The target is a protein phosphatase from Gammaproteobacteria.

Target sequence: MEHPFDYLELNTGTLMFTPCPGTKDASLSDSIGQLKAAGAAAVITLMPTHELEQNDVAHIGVICEELGLEWYQLPIEDDCAPEQAFETAFADDKTAILALLQAGKKVAIHCKGGSGRTGLVAAILMTQLGYDKTEAQALVQQLRPKTLCHPVHQSYFATFKG

Starting binder sequence: QQRRPPMSPEEKQRRYAQVDELFRQNRRVRRQLRAVEAAAAAGEMDSAEAQRRIAELEQQIQQILRQTRAVLAQ

Predicted complex (target, then binder):
């Protein structure tokens, strides 16, 4: 059973946009195994832990690490702007995440559906790699057309400084 | 099969904080592991010493992951 994902190739490195592992046809372990087989070196989870529990995927981080994938959690409440939990986690982990991309690695990003929150954070990461905001938005929207349609995401991205 | 009572919000917060701290420790150990691997690849560390350090760091990662599973199982 397949776990779906799409590549966004960058000047250096690759982002993989994907829905929450274990919430489609494949199990949690099989979904993460498929991301690894497709070349992921890391997985970024944008779901808060309560949302992970609600979807029966609370073990996602431990399974990633056991399979040799680095796991990062940058939590954003669904349909909300990123808040202090995201900003603290991003400040702590952005150097490591950016280093993977700068080394040419593939990094998977997911929320529940793999679109709204995923597209926002992908665009944010691209600005930290030197893309201007307009270019980052356009490239992400080619894969996820509804990225930044939510007004609170658009406002957050417009004012994001890094 | 036993049914556990629902966790209170405070108990959930403590569990989340434990898991979060364990993953922070894991990231620190992984940074050390990457540094040893890089030094060995550059010829800046004795190969046998690098292997010992890598094994020690990998053991620390496995211990952290076991602890994390135990917290998640509570």
């Amino acid at each position: 059973m397949e776990h779906p994902f799409d590549y966004l190739e960058l000047n250096t490195g690759t982002l993989m946009f994907t829905p929450c592992p274990g919430t489609k046809d494949a199990s949690l372990s099989d979904s993460i195994g498929q991301l690894k087989a497709a070349g992921a070196a890391a997985v970024i989870t944008l779901m808060p832990t309560h949302e992970l529990e609600q979807n029966d995927v609370a073990h996602i981080g431990v399974i990633c690490e056991e399979l040799g994938l680095e796991w990062y959690q940058l939590p954003i409440e669904d349909d909300c702007a990123p808040e202090q939990a995201f900003e603290t986690a991003f400040a702590d982990d952005k150097t490591a995440i950016l280093a993977l991309l700068q080394a040419g690695k593939k990094v998977a990003i997911h929320c529940k559906g793999g679109s709204g929150r995923t597209g926002l954070v992908a665009a944010i990461l691209m600005t930290q790699l030197g893309y201007d905001k307009t270019e980052a938005q356009a490239l992400v929207q080619q894969l996820r057309p509804k990225t930044l349609c939510h007004p609170v995401h658009q406002s957050y991205f417009a004012t994001f400084k890094g | 099969q036993q049914r556990r009572p629902p966790m209170s919000p405070e108990e959930k917060q403590r569990r989340y904080a434990q898991v979060d701290e364990l993953f922070r420790q894991n990231r620190r150990v992984r940074r050390q592991l990457r540094a040893v691997e890089a030094a060995a690849a550059a010829g800046e560390m004795d190969s046998a010493e690098a292997q010992r350090r890598i094994a020690e760091l990998e053991q620390q990662i496995q211990q952290i992951l076991r602890q994390t599973r135990a917290v998640l199982a509570q």

All structures and outcomes here are computed, and none has been measured by experiment.

## Round 1: Phe23 and Arg69

Relative to the running best, here the starting design, mutating binder Phe23 to Lys and Arg69 to Lys is predicted to weaken the interaction. On the first helix, Phe23 lies against target Gly61, Val62 and Trp71; lysine keeps only Trp71 and adds a hydrogen bond to target Gln73. On the second helix, Lys69 preserves the salt bridge to target Glu66. The likelier cost is losing the ring over a nonpolar patch.

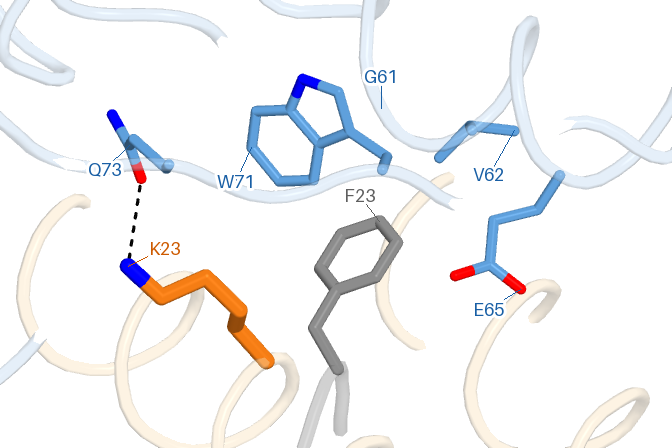
Phe23 to Lys near target Gly61, Val62, Trp71 and Gln73, with the old side chain gray, the new one orange and the target blue. Each close-up shows one of several predicted models, with close polar atoms joined by dashes; the text goes by what most predictions agree on, which may be fewer bonds.

## Round 2: Arg30 and Leu65

Were the binder to take on Arg30 to Met and Leu65 to Gln, the predicted result would be a large loss of binding. Methionine cannot make Arg30's salt bridge to target Glu65, and glutamine puts a polar group where Leu65 rests against target Glu65 and Glu66. No reliable complex emerges, so the new contacts are unknown.

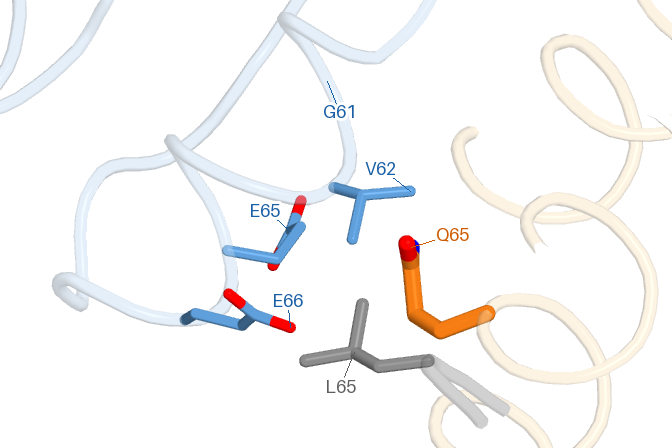
Leu65 to Gln near target Val62, Glu65 and Glu66.

## Round 3: Arg27, Arg69 and Leu72

Arg27 to Lys, Arg69 to Gly and Leu72 to Glu sharply weaken predicted affinity. Arg27 normally hydrogen-bonds to the backbone of target Trp71, leans on target Tyr72 and pairs with target Asp93. Glycine removes the side chain facing target Val62 and Glu66 and may loosen the helix, while glutamate puts a charge where Leu72 meets target His59. With no dependable pose, these costs cannot be separated.

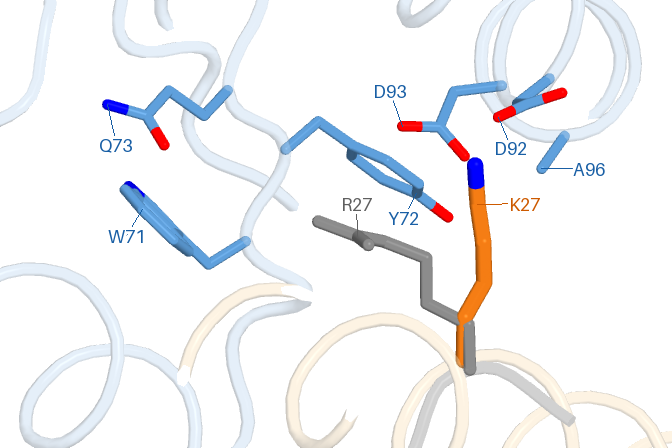
Arg27 to Lys, laid onto the earlier design's pose, near target Trp71, Tyr72 and Asp93.

## Round 4: Tyr16, Arg27 and Leu72

Tyr16 to His, Arg27 to Asn and Leu72 to Asn make the modelled interaction much weaker, and the binder's placement becomes uncertain. Tyr16 had covered target Thr49 and Glu53, hydrogen-bonding to the latter. Histidine and Asn27 both shorten the binder's reach, and Asn72 gives up nonpolar surface, so three contact sites may suffer at once.

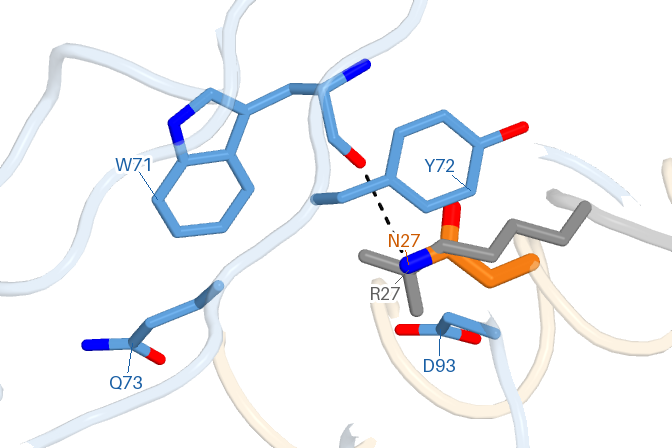
Arg27 to Asn near target Trp71, Tyr72 and Asp93.

## Round 5: Asn26 and Leu72

With Asn26 to Ser and Leu72 to Lys, the expected result is a large loss of binding. Serine may be too short for Asn26's hydrogen bond to target Glu65, and lysine brings a charge to the leucine's contact with target His59. Both explanations are inferences, since the model finds no convincing pose.

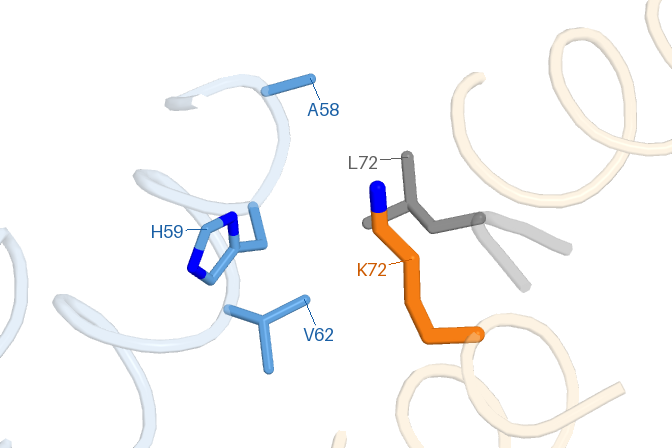
Leu72 to Lys near target Ala58, His59 and Val62.

## Round 6: Lys12, Phe23 and Leu72

Lys12 to Leu, Phe23 to Val and Leu72 to Lys greatly reduce predicted affinity, again without a settled complex. Lys12 only grazes target Glu53, so the other two are more plausible causes. Valine is nonpolar, but probably too small to span target Gly61, Val62 and Trp71 as the ring does.

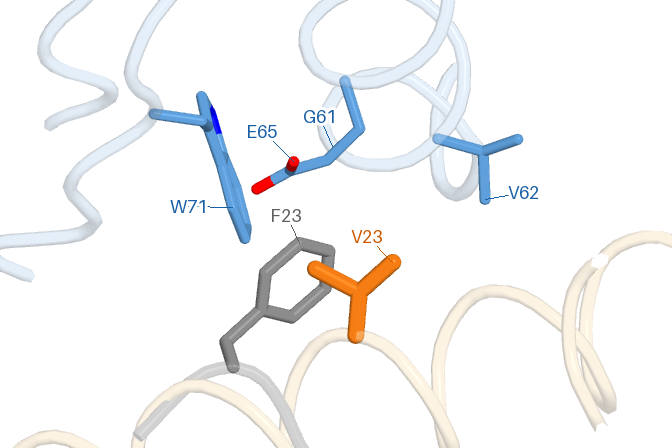
Phe23 to Val near target Gly61, Val62 and Trp71.

## Round 7: Arg27, Arg69 and Leu72

Against the running best, Arg27 to Lys, Arg69 to Gln and Leu72 to Ala are predicted to weaken the interaction. Lys27 keeps the salt bridge to target Asp93 but loses the backbone bond to target Trp71. Gln69 trades the salt bridge to target Glu66 for a hydrogen bond, and Ala72 hardly reaches target His59. Binder residues 68 and 69 both lose their packing on target Val62, suggesting a looser second helix.

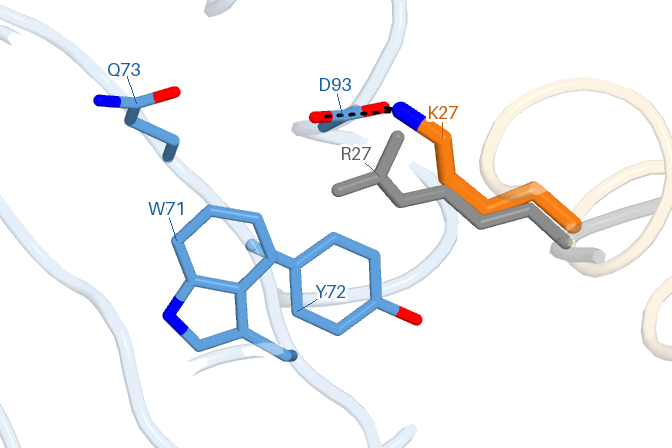
Arg27 to Lys near target Trp71, Tyr72 and Asp93.

## Round 8: Tyr16 and Arg34

Were the binder to adopt Tyr16 to Phe and Arg34 to Gln, predicted binding would stay about the same. Phe16 loses the hydrogen bond to target Glu53 but lies against target Thr49, His50 and Glu53. Gln34 gives up the salt bridge to target Glu70, while binder Asp20 gains a hydrogen bond to target Thr49. Neither lost bond looks essential, but the pair is not kept.

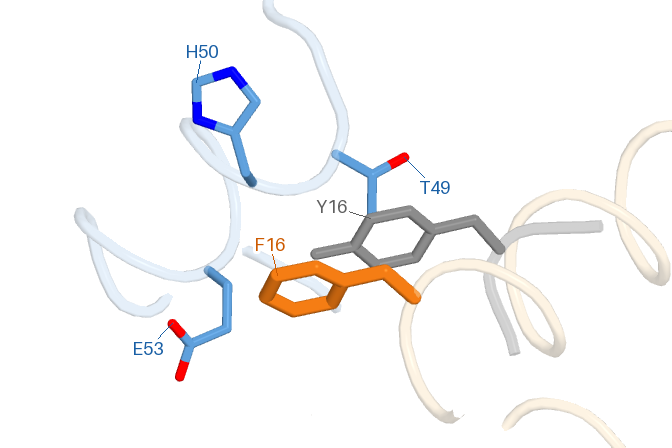
Tyr16 to Phe near target Thr49, His50 and Glu53.

## Round 9: Phe23 and Arg27

Phe23 to Leu and Arg27 to Met lower predicted affinity severely, leaving no trustworthy pose. Leucine lacks the broad face that Phe23 presents beside target Trp71, and methionine can neither bond to that residue's backbone as arginine does nor pair with target Asp93. Either could be responsible.

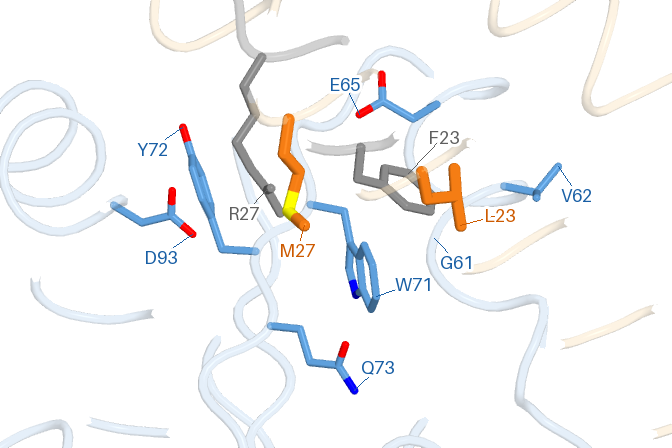
Phe23 to Leu and Arg27 to Met near target Val62, Trp71, Tyr72 and Asp93.

## Round 10: Arg27, Arg30 and Arg34

Arg27 to His, Arg30 to Glu and Arg34 to Lys make the modelled interaction neither clearly stronger nor weaker, and are not carried forward. His27 loses the salt bridge to target Asp93 but retains the contacts with target Trp71 and Tyr72, and Lys34 still pairs with target Glu70. Glu30 sits close to the like charges of target Glu65 and Glu70; the contacts do not explain why this is tolerated.

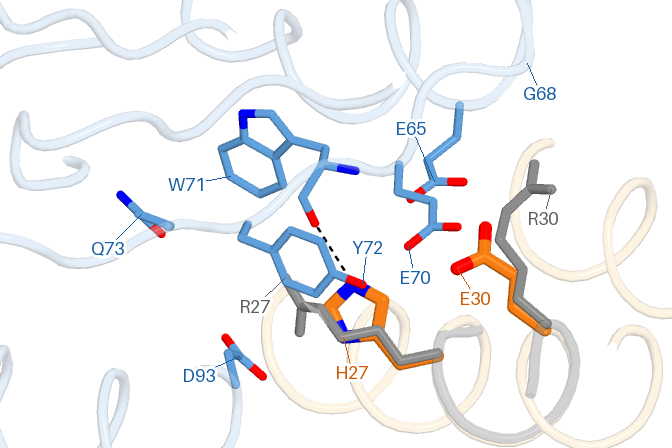
Arg27 to His and Arg30 to Glu near target Glu65, Glu70, Trp71 and Tyr72.

## Round 11: Arg27 and Leu65

Taking on Arg27 to Lys and Leu65 to Ala would bring a large predicted loss of binding, with no reliable docking. Lys27 still allowed a pose in round 7, so suspicion also falls on Ala65, whose methyl group probably cannot replace the leucine against target Glu65 and Glu66.

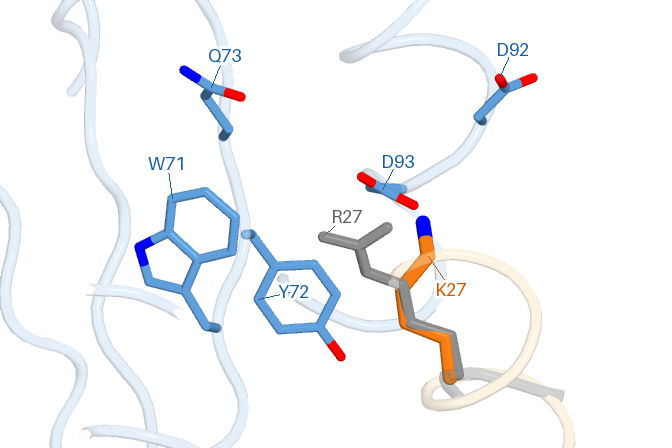
Arg27 to Lys, laid onto the earlier design's pose, near target Trp71, Tyr72 and Asp93.

## Round 12: Arg27, Arg30 and Leu72

Arg27 to His, Arg30 to Ala and Leu72 to Ile strongly weaken expected affinity, and the pose is unresolved. His27 was tolerated in round 10, which points tentatively to the others. Alanine offers target Glu65 no polar partner, and isoleucine branches closer to the backbone than leucine, which may spoil the fit against target His59.

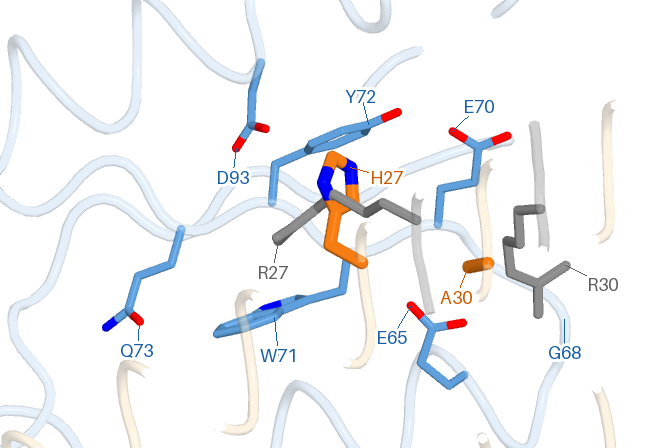
Arg27 to His and Arg30 to Ala near target Glu65, Glu70, Trp71 and Tyr72.

## Round 13: Arg30 and Arg34

Relative to the running best, Arg30 to Gln and Arg34 to His are predicted to strengthen the interaction. Gln30 replaces the salt bridge to target Glu65 with a hydrogen bond, and His34 only brushes target Glu70. The gain may lie elsewhere along the helix: binder Tyr16 reaches target His50, Asp20 bonds to target Thr49, and Arg31 pairs with target Asp93. This design becomes the running best.

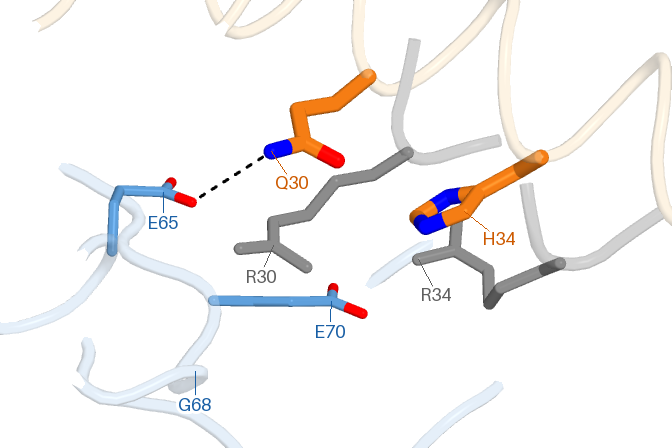
Arg30 to Gln and Arg34 to His near target Glu65 and Glu70.

## Round 14: Arg27, Arg31 and Arg69

Were the binder now to take on Arg27 to Lys, Arg31 to Lys and Arg69 to Met, predicted binding would fall steeply. The lysines keep their charge but shorten the side chains that meet target Tyr72 and Asp93, respectively. Methionine cannot form the salt bridge to target Glu66. No credible pose is available to show which matters most.

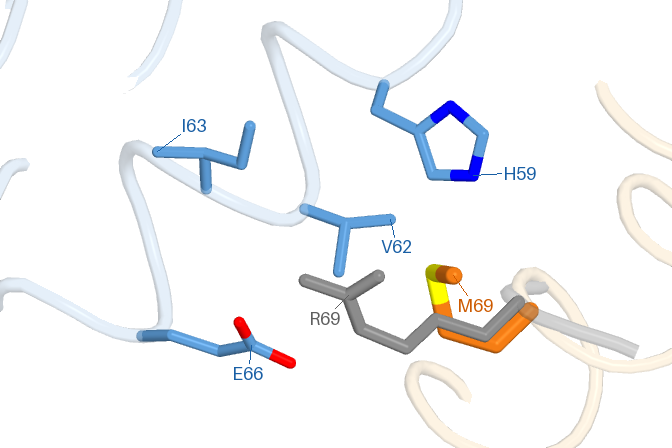
Arg69 to Met, laid onto the earlier design's pose, near target Val62 and Glu66.

## Round 15: Asp20 and Leu72

Asp20 to Ser and Leu72 to Ile greatly weaken modelled affinity and leave the pose in doubt. Serine may fall short of Asp20's hydrogen bond to target Thr49. Leu72 rests on target Ala58 and His59, and this second loss involving isoleucine suggests that shape matters there as well as hydrophobicity.

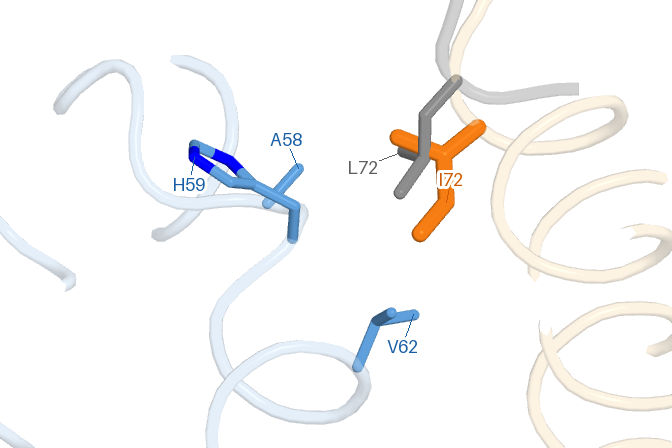
Leu72 to Ile near target Ala58, His59 and Val62.

## Round 16: Arg15 and Arg69

Arg15 to Ile and Arg69 to Val make the predicted interaction weaker. Ile15 loses the salt bridge to target Glu53 and finds no stable replacement; Val69 still touches target Val62 but drops the bridge to target Glu66. Added packing by binder Val19 and Leu65 apparently cannot make up for two lost charge pairs.

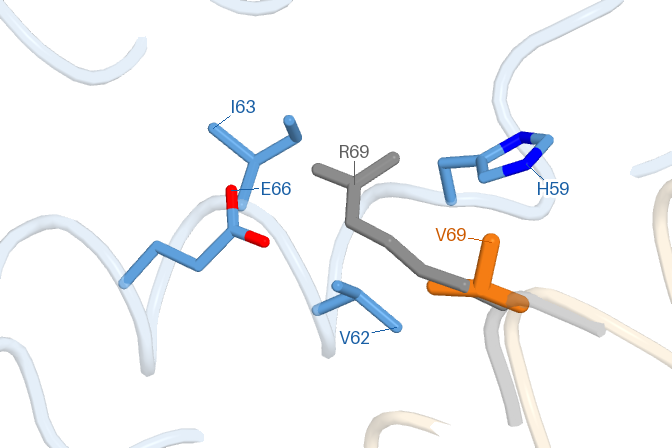
Arg69 to Val near target Val62 and Glu66.

## Round 17: Asn26, Gln30 and Ala73

With Asn26 to Phe, Gln30 to Arg and Ala73 to Asp, the expected result is improved binding. Phe26 exchanges a hydrogen bond to target Glu65 for packing against it and target Trp71. The restored Arg30 leaves Gln30's bond to target Glu65 behind, instead reaching the target's Trp71 backbone, Tyr72 and Asp93. Asp73 hydrogen-bonds to target His59, where alanine made no lasting contact. Binder Tyr16 and Phe23 shed some contacts, but the additions seem to outweigh that. All three mutations carry forward, with the credit unassigned.

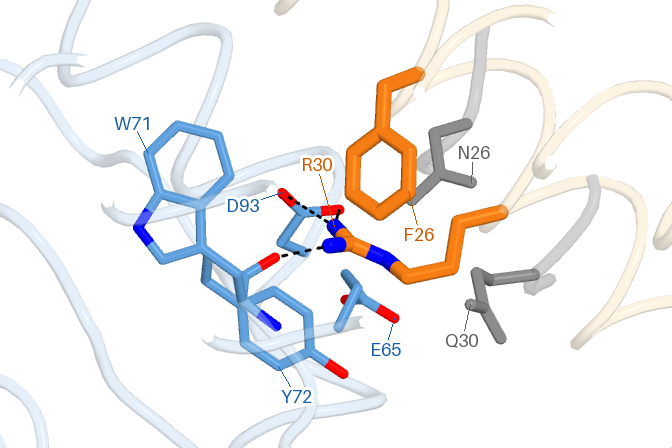
Gln30 to Arg and Asn26 to Phe near target Glu65, Trp71, Tyr72 and Asp93.

## Round 18: Arg31 and Ile61

Arg31 to Met and Ile61 to Met improve predicted affinity, and both are kept. Their own contacts do not explain it: Met31 surrenders a salt bridge, by now with target Asp92, and neither residue at binder position 61 steadily touches the target. The first helix may simply seat better, as Phe23 moves off target Thr49 and back onto target Gly61 and Val62, and Tyr16 regains target Thr49.

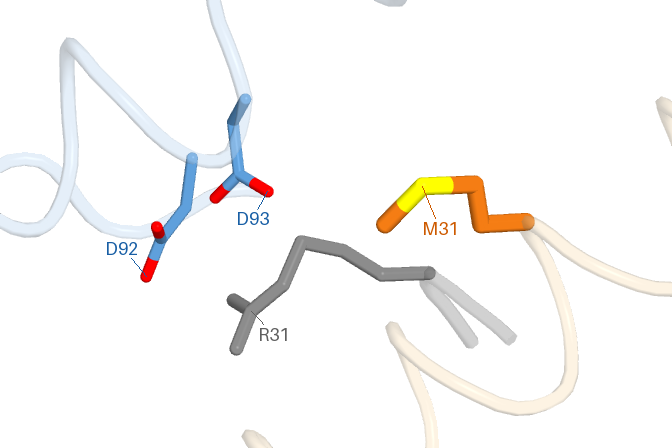
Arg31 to Met near target Asp92 and Asp93.

## Round 19: Leu65, Leu72 and Asp73

Compared with the running best, Leu65 to Gln, Leu72 to Phe and Asp73 to Glu make the modelled interaction much weaker. Gln65 loses the leucine's close packing on target Val62 and Glu65, and the longer Glu73 misses the bond to target His59. Phe72 keeps the same partners, target Ala58, His59 and Val62, though its bulk might shift the helix. Binder Arg30 also loses its backbone bond to target Trp71.

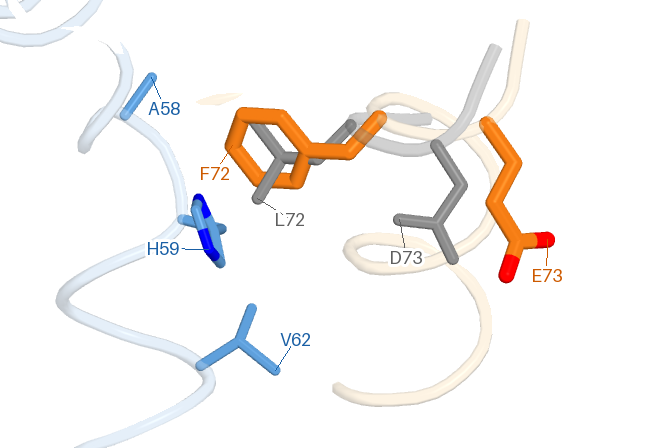
Leu72 to Phe and Asp73 to Glu near target Ala58, His59 and Val62.

## What the predictions favor

The best design is that of round 18, predicted to bind far better than the start and with a confidently modelled interface. It carries Asn26 to Phe, Arg31 to Met, Arg34 to His, Ile61 to Met and Ala73 to Asp, with Arg30 restored.

Final binder sequence: QQRRPPMSPEEKQRRYAQVDELFRQFRRVRMQLHAVEAAAAAGEMDSAEAQRRIAELEQQMQQILRQTRAVLDQ

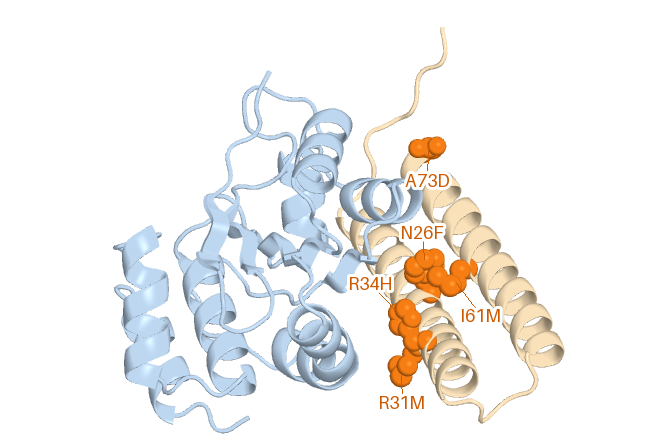
The final complex, with the target pale blue, the binder pale orange and side chains that differ from the start as orange spheres.

The predictions favor a nonpolar center: an aromatic ring at binder position 23 over target Gly61, Val62 and Trp71, with Leu65, Thr68 and Leu72 gathered around target Val62. Phe26 extends this packing to target Glu65, and a ring at binder position 16, tyrosine or phenylalanine, covers target Thr49, His50 and Glu53.

Around that center they favor polar partners. Binder Arg27 and Arg30 bond to the target's Trp71 backbone, while Arg15, Arg30 and Arg69 pair with target Glu53, Glu65 and Glu70, and Glu66, respectively. Short acidic side chains at binder positions 20 and 73 bond to target Thr49 and His59. More positive charge is not automatically better on this acidic surface, since improved designs shed arginines at binder positions 31 and 34.

The changes to avoid are smaller, polar or differently shaped replacements for binder Phe23, Leu65 and Leu72, substitutes for Arg69, and side chains at position 27 that lose the backbone bond. Every variant with such a change fared worse, though mutations always came in groups, so each position's share remains an inference.